# An antibody Fv against a DDE endonuclease

A lone tryptophan, set in a short loop between two helices, marks this binding site on a DDE endonuclease from Pseudomonadota. All structures and binding effects described here are computed, not measured in a laboratory.

Target sequence: MKITLTDAQKEALELMHDTTRDGRVRDRIKAVLLASEGWTAQMIAQALRIHESTVNRHLKDYFSEEKLVPQNGGL

Starting antibody Fv: VH: QVQLQESGPGLVKPSETLSLTCTVSGFSSKYPLDHWVRQAPGKGLEWLGVIMSSGETYYNTPFTSRLTISVDTSKNQFSLKLSSVTAADTAVYYCARIEGQAILHWGQGTLVTVSS VL: EIVLTQSPDFQSVTPKEKVTITCRASQSVDEDLHWYQQKPDQSPKLLIKHASELLSGIPSRFSGSGSGTDFTLTINSLEAEDAATYYCQQQESDPLTFGQGTKLEIK

In silico complex, binder last:
Amino acid sequence: MKITLTDAQKEALELMHDTTRDGRVRDRIKAVLLASEGWTAQMIAQALRIHESTVNRHLKDYFSEEKLVPQNGGL
Amino acid sequence: QVQLQESGPGLVKPSETLSLTCTVSGFSSKYPLDHWVRQAPGKGLEWLGVIMSSGETYYNTPFTSRLTISVDTSKNQFSLKLSSVTAADTAVYYCARIEGQAILHWGQGTLVTVSS
Amino acid sequence: EIVLTQSPDFQSVTPKEKVTITCRASQSVDEDLHWYQQKPDQSPKLLIKHASELLSGIPSRFSGSGSGTDFTLTINSLEAEDAATYYCQQQESDPLTFGQGTKLEIK
């Protein structure tokens, strides 16, 4: 599981995590951040107390949808 | 800038518990993953286990009944206990930390000899 | 558990020659394979991460390639200081595993 985020992307995801109220969105953001730090899906699943298949789905959906950090946010 | 240092007894008697501490200095990550790896004399590297910033652990299968890894965040330390040791547990023990999605920072290693 | 098998176990090499070390995984590890160098009485040193990403400060004569199950570490013009043992390590799945090592010696 290889995930590379820039410092700017990490900051934007941290901000989204702190400002969203949806628990599934928060779990998805946290999974992406932990994977970018080198955590395996098994480690992430154990830490977040969710199933490994859910972790893998969060990671796949996030990068398949290209939902990285906020871009030009409708400026 | 991140430095890891192993400490603990270099000689342990058979059937006793091997106990090591790794002291970490410097900052590398908000969510550190810290590992123990060992190397028997003249042999290859053997991964023992990992401790997550949450305090959760994952152990290599042969060690699940004998190995305990723990963390003391107030002291920036994590530790290893391996019970019921034999001569086969004689090795250099390394503590290590992931940065940039790979194990980048390694301690110097400490030789632990299991002998009467 | 993912078994990593390196080839060769040992090689005696002449300086300036090209050296190739292989690592074969028992199942796909995608690109989550890293290479370490270990000199006698030293800690392992990360050379290459994610199959092909050379770490800062590592000489450009080192390169890595591969994905899935077959990986290669190449030293394009061996230097005397490259005499060491080289390990591949996978991080795709727990438990993390290392190859058995490849020892290079200078002729």

Numbering runs sequentially along each chain rather than following an antibody scheme. At the start, heavy-chain Tyr31, Leu33 and Met52 gather around the target's Trp39, while the light chain meets the target's N-terminus and the stretch from Gly38 to Met43. Each round makes one mutation in the running best and is compared with it.

## The helix beyond the tryptophan

Is heavy-chain S54R likely to hurt the interaction with the target?

Yes, it is predicted to hurt, so the starting design stays. Heavy-chain Ser54, in CDR-H2, only grazes the target's Ala47, and with arginine the complex cannot be modelled reliably. A long, positive side chain may fit poorly so near the target's Arg49.

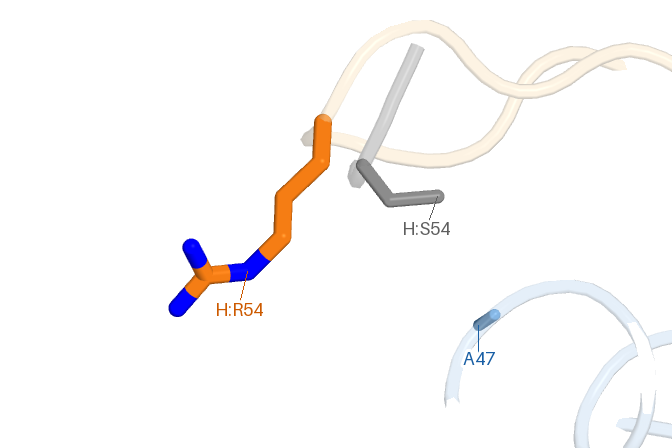
Heavy-chain S54R is laid onto the earlier pose, with the old side chain gray, the new one orange and target Ala47 blue. Dashes in these pictures mark polar contacts in a single prediction; only those that persist from model to model count as bonds in the text.

Does light-chain D94L bring stronger binding than the running best?

Yes, predicted binding is far stronger, and the mutation is carried forward. The CDR-L3 aspartate hydrogen-bonds to target Thr40 and lies against Thr40, Gln42 and Met43. Leucine gives up Thr40 but keeps the other packing and the backbone hydrogen bond to Gln42. It probably suits the greasy methionine better and avoids the cost of partly burying a charge.

Elsewhere, heavy-chain Tyr31 reaches target Lys30, and heavy-chain Gln101 gains a hydrogen bond to the backbone of target Ser36. Heavy-chain Val50 and Gln101 and light-chain Asp32 lose some packing.

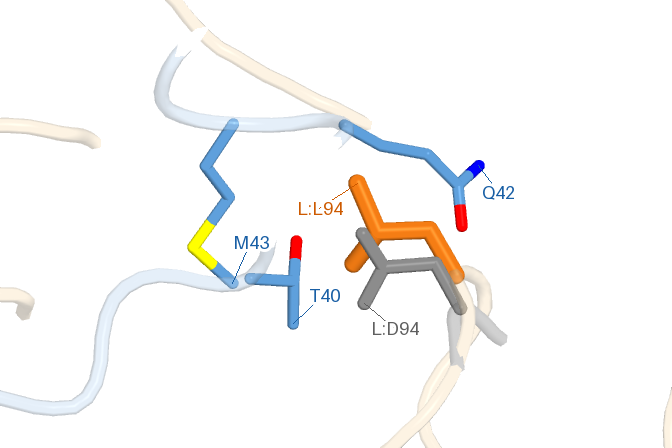
Light-chain D94L is shown with target Thr40, Gln42 and Met43.

Would light-chain S93H hurt the binder's grip?

No, predicted binding holds about steady, and serine stays. This CDR-L3 serine hydrogen-bonds to target Gln42, whereas histidine merely brushes it, suggesting that the bond contributes little.

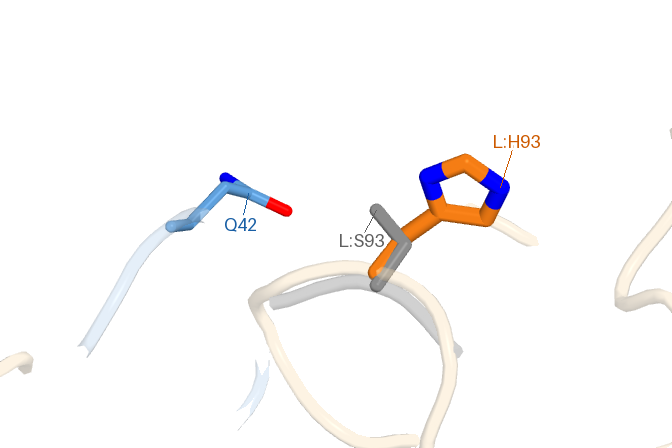
Light-chain S93H appears beside target Gln42.

What does heavy-chain L33D do to binding?

It greatly impairs predicted binding and is dropped. The CDR-H1 leucine rests on target Trp39 and Met43, while the aspartate variant has no dependable pose. A carboxylate would probably shed water against these nonpolar side chains and get little in return.

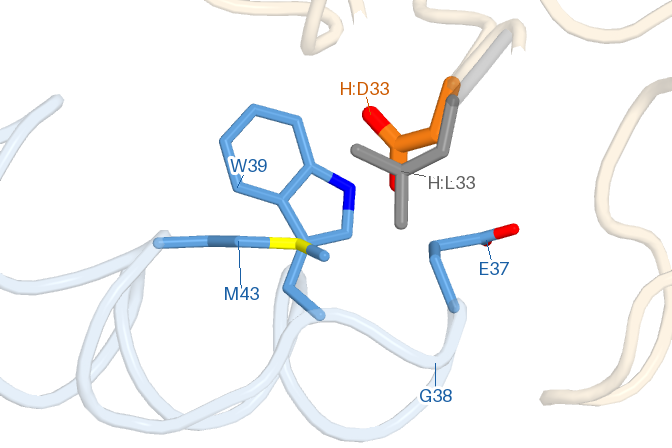
Heavy-chain L33D is laid onto the earlier pose near target Glu37, Gly38, Trp39 and Met43.

Is heavy-chain Y58I likely to improve, impair or maintain binding?

It is predicted to impair binding severely, so tyrosine stays. The CDR-H2 tyrosine only skims target Gln46, while isoleucine sits against both Met43 and Gln46. Heavy-chain Val50 also regains target Met43, though heavy-chain Tyr31 loses target Lys30. These contacts do not explain so large a decline.

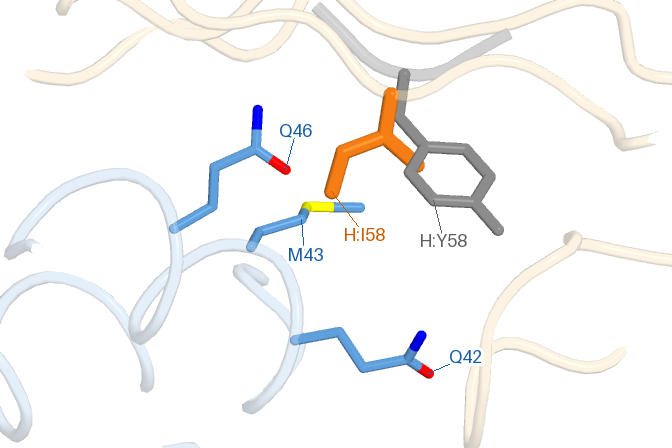
Heavy-chain Y58I is shown with target Gln42, Met43 and Gln46.

## The tryptophan loop and its flanks

Compared with the running best, does heavy-chain L33Q bind better?

No, predicted binding declines sharply, and leucine is kept. Its packing against target Trp39 and Met43 gives way to an uncertain pose. Glutamine is neutral yet fares badly like aspartate, so the trouble seems to extend beyond charge to the loss of a well-fitted hydrophobic side chain.

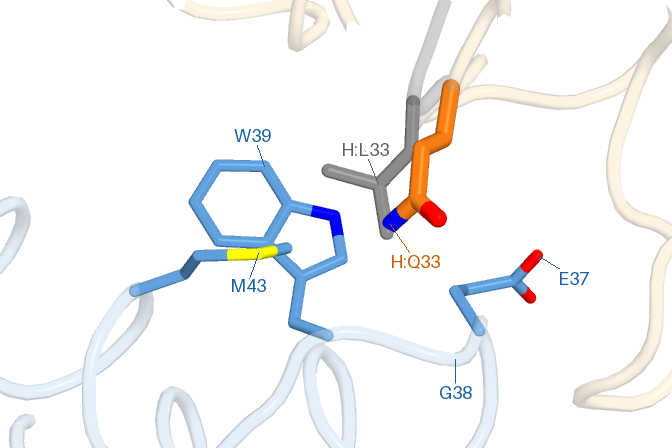
Heavy-chain L33Q appears with target Glu37, Gly38, Trp39 and Met43.

Is light-chain L96V likely to hurt the interaction?

Yes, the predicted harm is large, and the mutation is discarded. The CDR-L3 leucine just reaches target Thr40, while the shorter valine makes no consistent target contact. Light-chain Gln91 loses its hydrogen bond to the backbone of target Gly38, and heavy-chain Val50 picks up target Met43. The smaller side chain may leave this part of the interface underfilled.

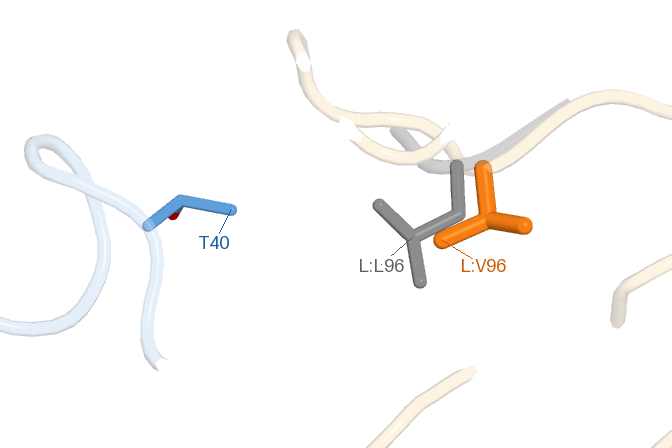
Light-chain L96V is shown with target Thr40.

Does heavy-chain E56L bring stronger binding?

No, predicted binding weakens greatly, and the running best stands. The CDR-H2 glutamate lies against target Gln46, hydrogen-bonds to it and forms a salt bridge with target Arg49. Leucine can supply neither polar interaction, which may be why this variant finds no convincing pose.

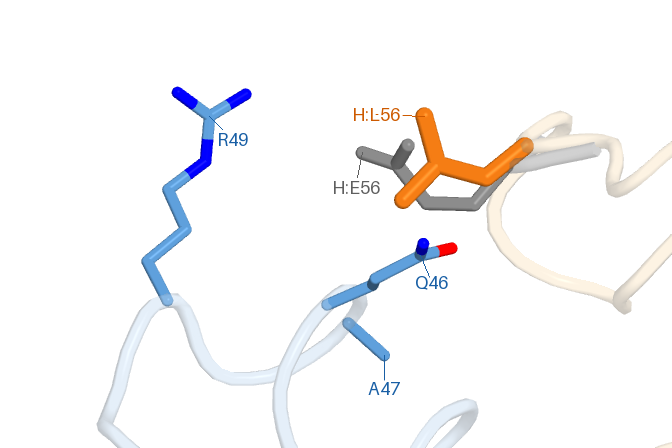
Heavy-chain E56L appears with target Gln46, Ala47 and Arg49.

Would heavy-chain L33I loosen the binder's grip?

Yes, it is expected to weaken binding and is not kept. Leucine covers target Trp39 and Met43, but isoleucine meets Leu34, Glu37 and Trp39 in a shifted pose. Heavy-chain Tyr31, Val50 and Met52 find new packing. However, heavy-chain Ser29 loses its hydrogen bond to target Glu37, and target Glu14 loses its salt bridge with heavy-chain Lys30 and its hydrogen bond with heavy-chain Tyr31. Shape apparently matters as well as hydrophobicity, since isoleucine differs only in branching nearer the backbone.

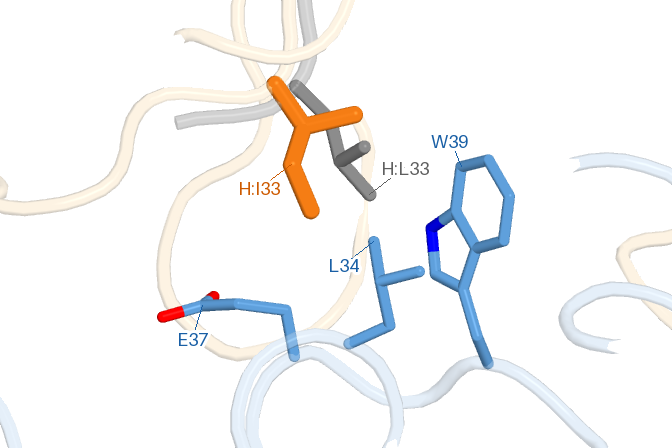
Heavy-chain L33I is shown with target Leu34, Glu37 and Trp39, the old binder laid onto the new pose.

What does light-chain S93W do to binding?

It badly impairs modelled binding and is set aside. Serine hydrogen-bonds to target Gln42, while the tryptophan variant cannot be placed with confidence. Because histidine gives up that bond at no clear cost, the bulk of tryptophan is the likelier problem.

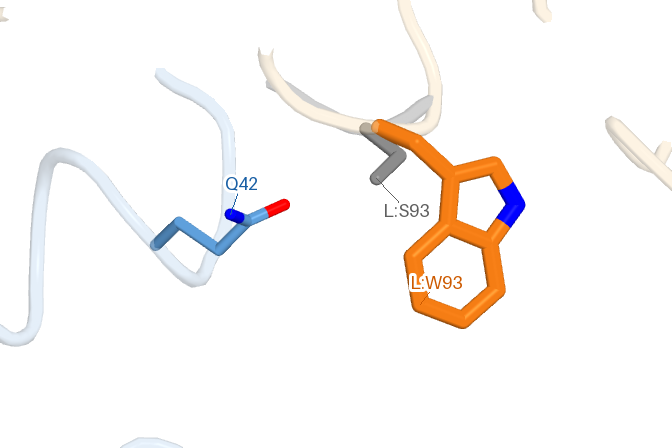
Light-chain S93W is laid onto the earlier pose beside target Gln42.

Should light-chain L96H improve, impair or maintain binding?

It roughly maintains predicted binding, so the running best is unchanged. Histidine lightly touches target Thr40, as leucine does, and also Met43. Heavy-chain Leu33 and Val50 gain packing, and heavy-chain Gln101 trades a hydrogen bond to the backbone of target Ser36 for one to that of Met1. Light-chain Gln91 and Leu94 lose their hydrogen bonds to target Gly38 and Gln42, respectively. Valine also costs the Gly38 bond, so filling the space may be what separates the two variants.

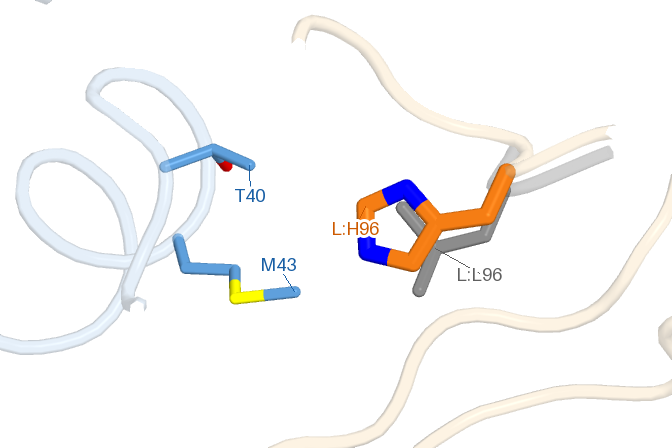
Light-chain L96H appears with target Thr40 and Met43.

Compared with the running best, does heavy-chain S29D improve binding?

No, computed binding falls steeply, and serine remains. This CDR-H1 serine hydrogen-bonds to target Glu37, whereas aspartate presses a negative charge against that glutamate. Repulsion is the probable cause. Heavy-chain Tyr31 gains a backbone hydrogen bond to target Glu37, while heavy-chain Gln101 loses its bond to the backbone of target Ser36.

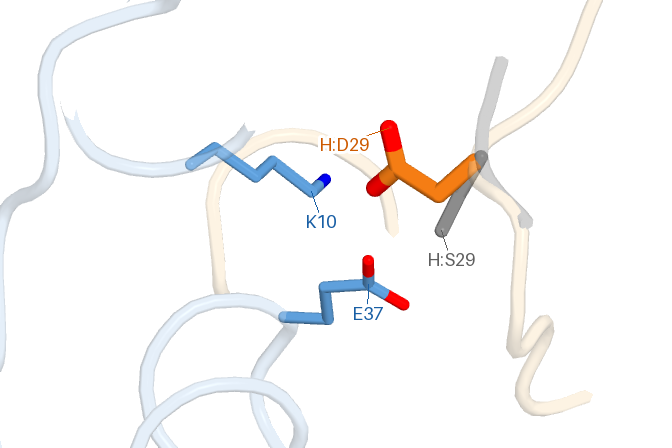
Heavy-chain S29D is shown with target Lys10 and Glu37.

Is heavy-chain L33P likely to harm the interaction?

Yes, it is predicted to do considerable harm and is dropped. No trustworthy pose emerges once leucine's contact with target Trp39 and Met43 is removed. Proline probably lacks the reach, and its ring may also distort CDR-H1.

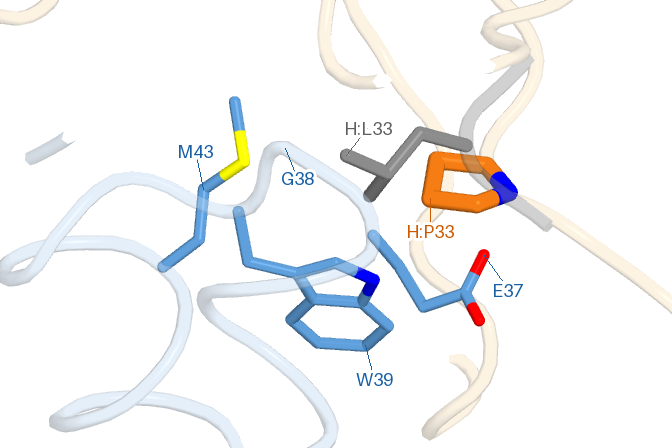
Heavy-chain L33P is laid onto the earlier pose near target Glu37, Gly38, Trp39 and Met43.

## The N-terminus and the site's charged residues

Does light-chain D32N bring stronger binding?

No, predicted binding about matches the running best, which is retained. The CDR-L1 aspartate hydrogen-bonds to the backbone of target Met1, while asparagine makes only glancing contact. Neither that bond nor the charge appears essential.

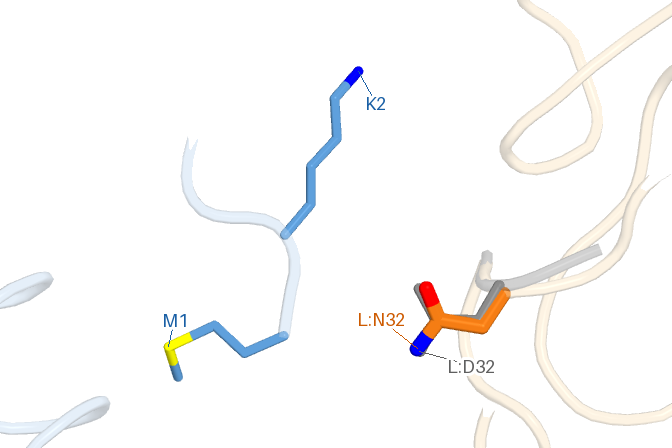
Light-chain D32N appears with target Met1 and Lys2.

Would heavy-chain E56D hurt the binder's grip?

No, it is predicted to improve it, and the mutation joins light-chain D94L in the running best. Aspartate keeps the salt bridge with target Arg49 and the packing against Gln46, though it loses the hydrogen bond to Gln46. Set beside the leucine result, this suggests that the negative charge is what counts. A shorter side chain may sacrifice less freedom on binding, but the contacts alone do not explain the gain.

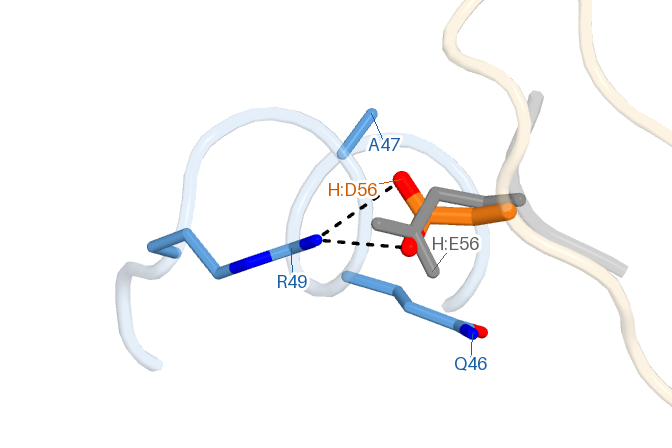
Heavy-chain E56D is shown with target Gln46, Ala47 and Arg49.

What does heavy-chain I98T do to binding?

It leaves predicted binding essentially unchanged and is not adopted. The CDR-H3 isoleucine grazes target Glu37 and Gly38, and threonine grazes only Glu37. With so little contact at stake, a smaller, more polar residue seems tolerable.

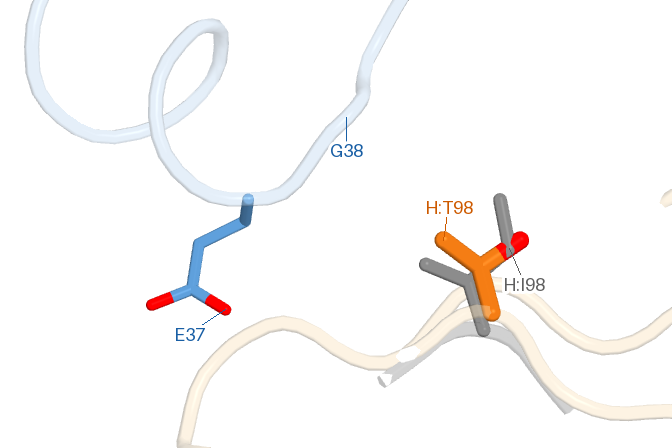
Heavy-chain I98T appears with target Glu37 and Gly38.

## The whole interface

The best design overall combines light-chain D94L and heavy-chain E56D. It is predicted to bind far better than the start, with a confidently modelled interface.

Final sequence: VH: QVQLQESGPGLVKPSETLSLTCTVSGFSSKYPLDHWVRQAPGKGLEWLGVIMSSGDTYYNTPFTSRLTISVDTSKNQFSLKLSSVTAADTAVYYCARIEGQAILHWGQGTLVTVSS VL: EIVLTQSPDFQSVTPKEKVTITCRASQSVDEDLHWYQQKPDQSPKLLIKHASELLSGIPSRFSGSGSGTDFTLTINSLEAEDAATYYCQQQESLPLTFGQGTKLEIK

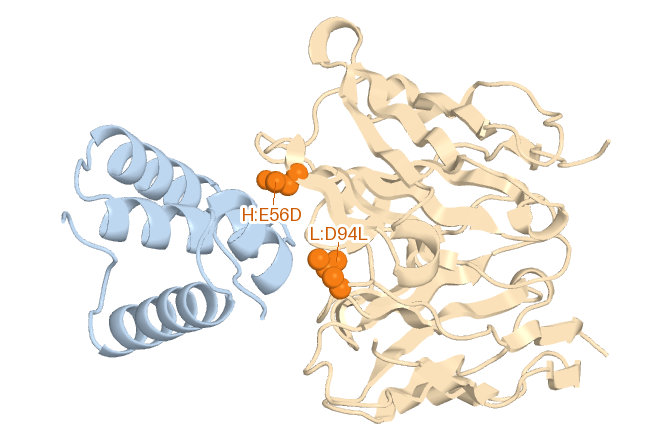
The final complex shows the target in pale blue and the binder in pale orange, with light-chain D94L and heavy-chain E56D as orange spheres.

What does this target want from a binder?

The predictions favor a hydrophobic cover over target Trp39 and Met43, formed by heavy-chain Tyr31, Leu33 and Met52 and light-chain Leu94. Leucine is much preferred to aspartate at light-chain 94. At heavy-chain 33, leucine beats aspartate, glutamine, proline and even isoleucine.

Around that core, they favor matched polar partners: an acid, preferably aspartate, at heavy-chain 56 facing target Arg49, and serine rather than an acid at heavy-chain 29 facing target Glu37. In the final model, heavy-chain Lys30 pairs with target Glu14, light-chain Glu53 pairs with target Lys2, and heavy-chain Gln101 hydrogen-bonds to the target's backbone, though no round tests these positions.

The predictions also favor avoiding arginine at heavy-chain 54, isoleucine in place of heavy-chain Tyr58, tryptophan at light-chain 93 and valine at light-chain 96. They allow histidine at light-chain 93 or 96, asparagine at light-chain 32 and threonine at heavy-chain 98, each without a clear gain.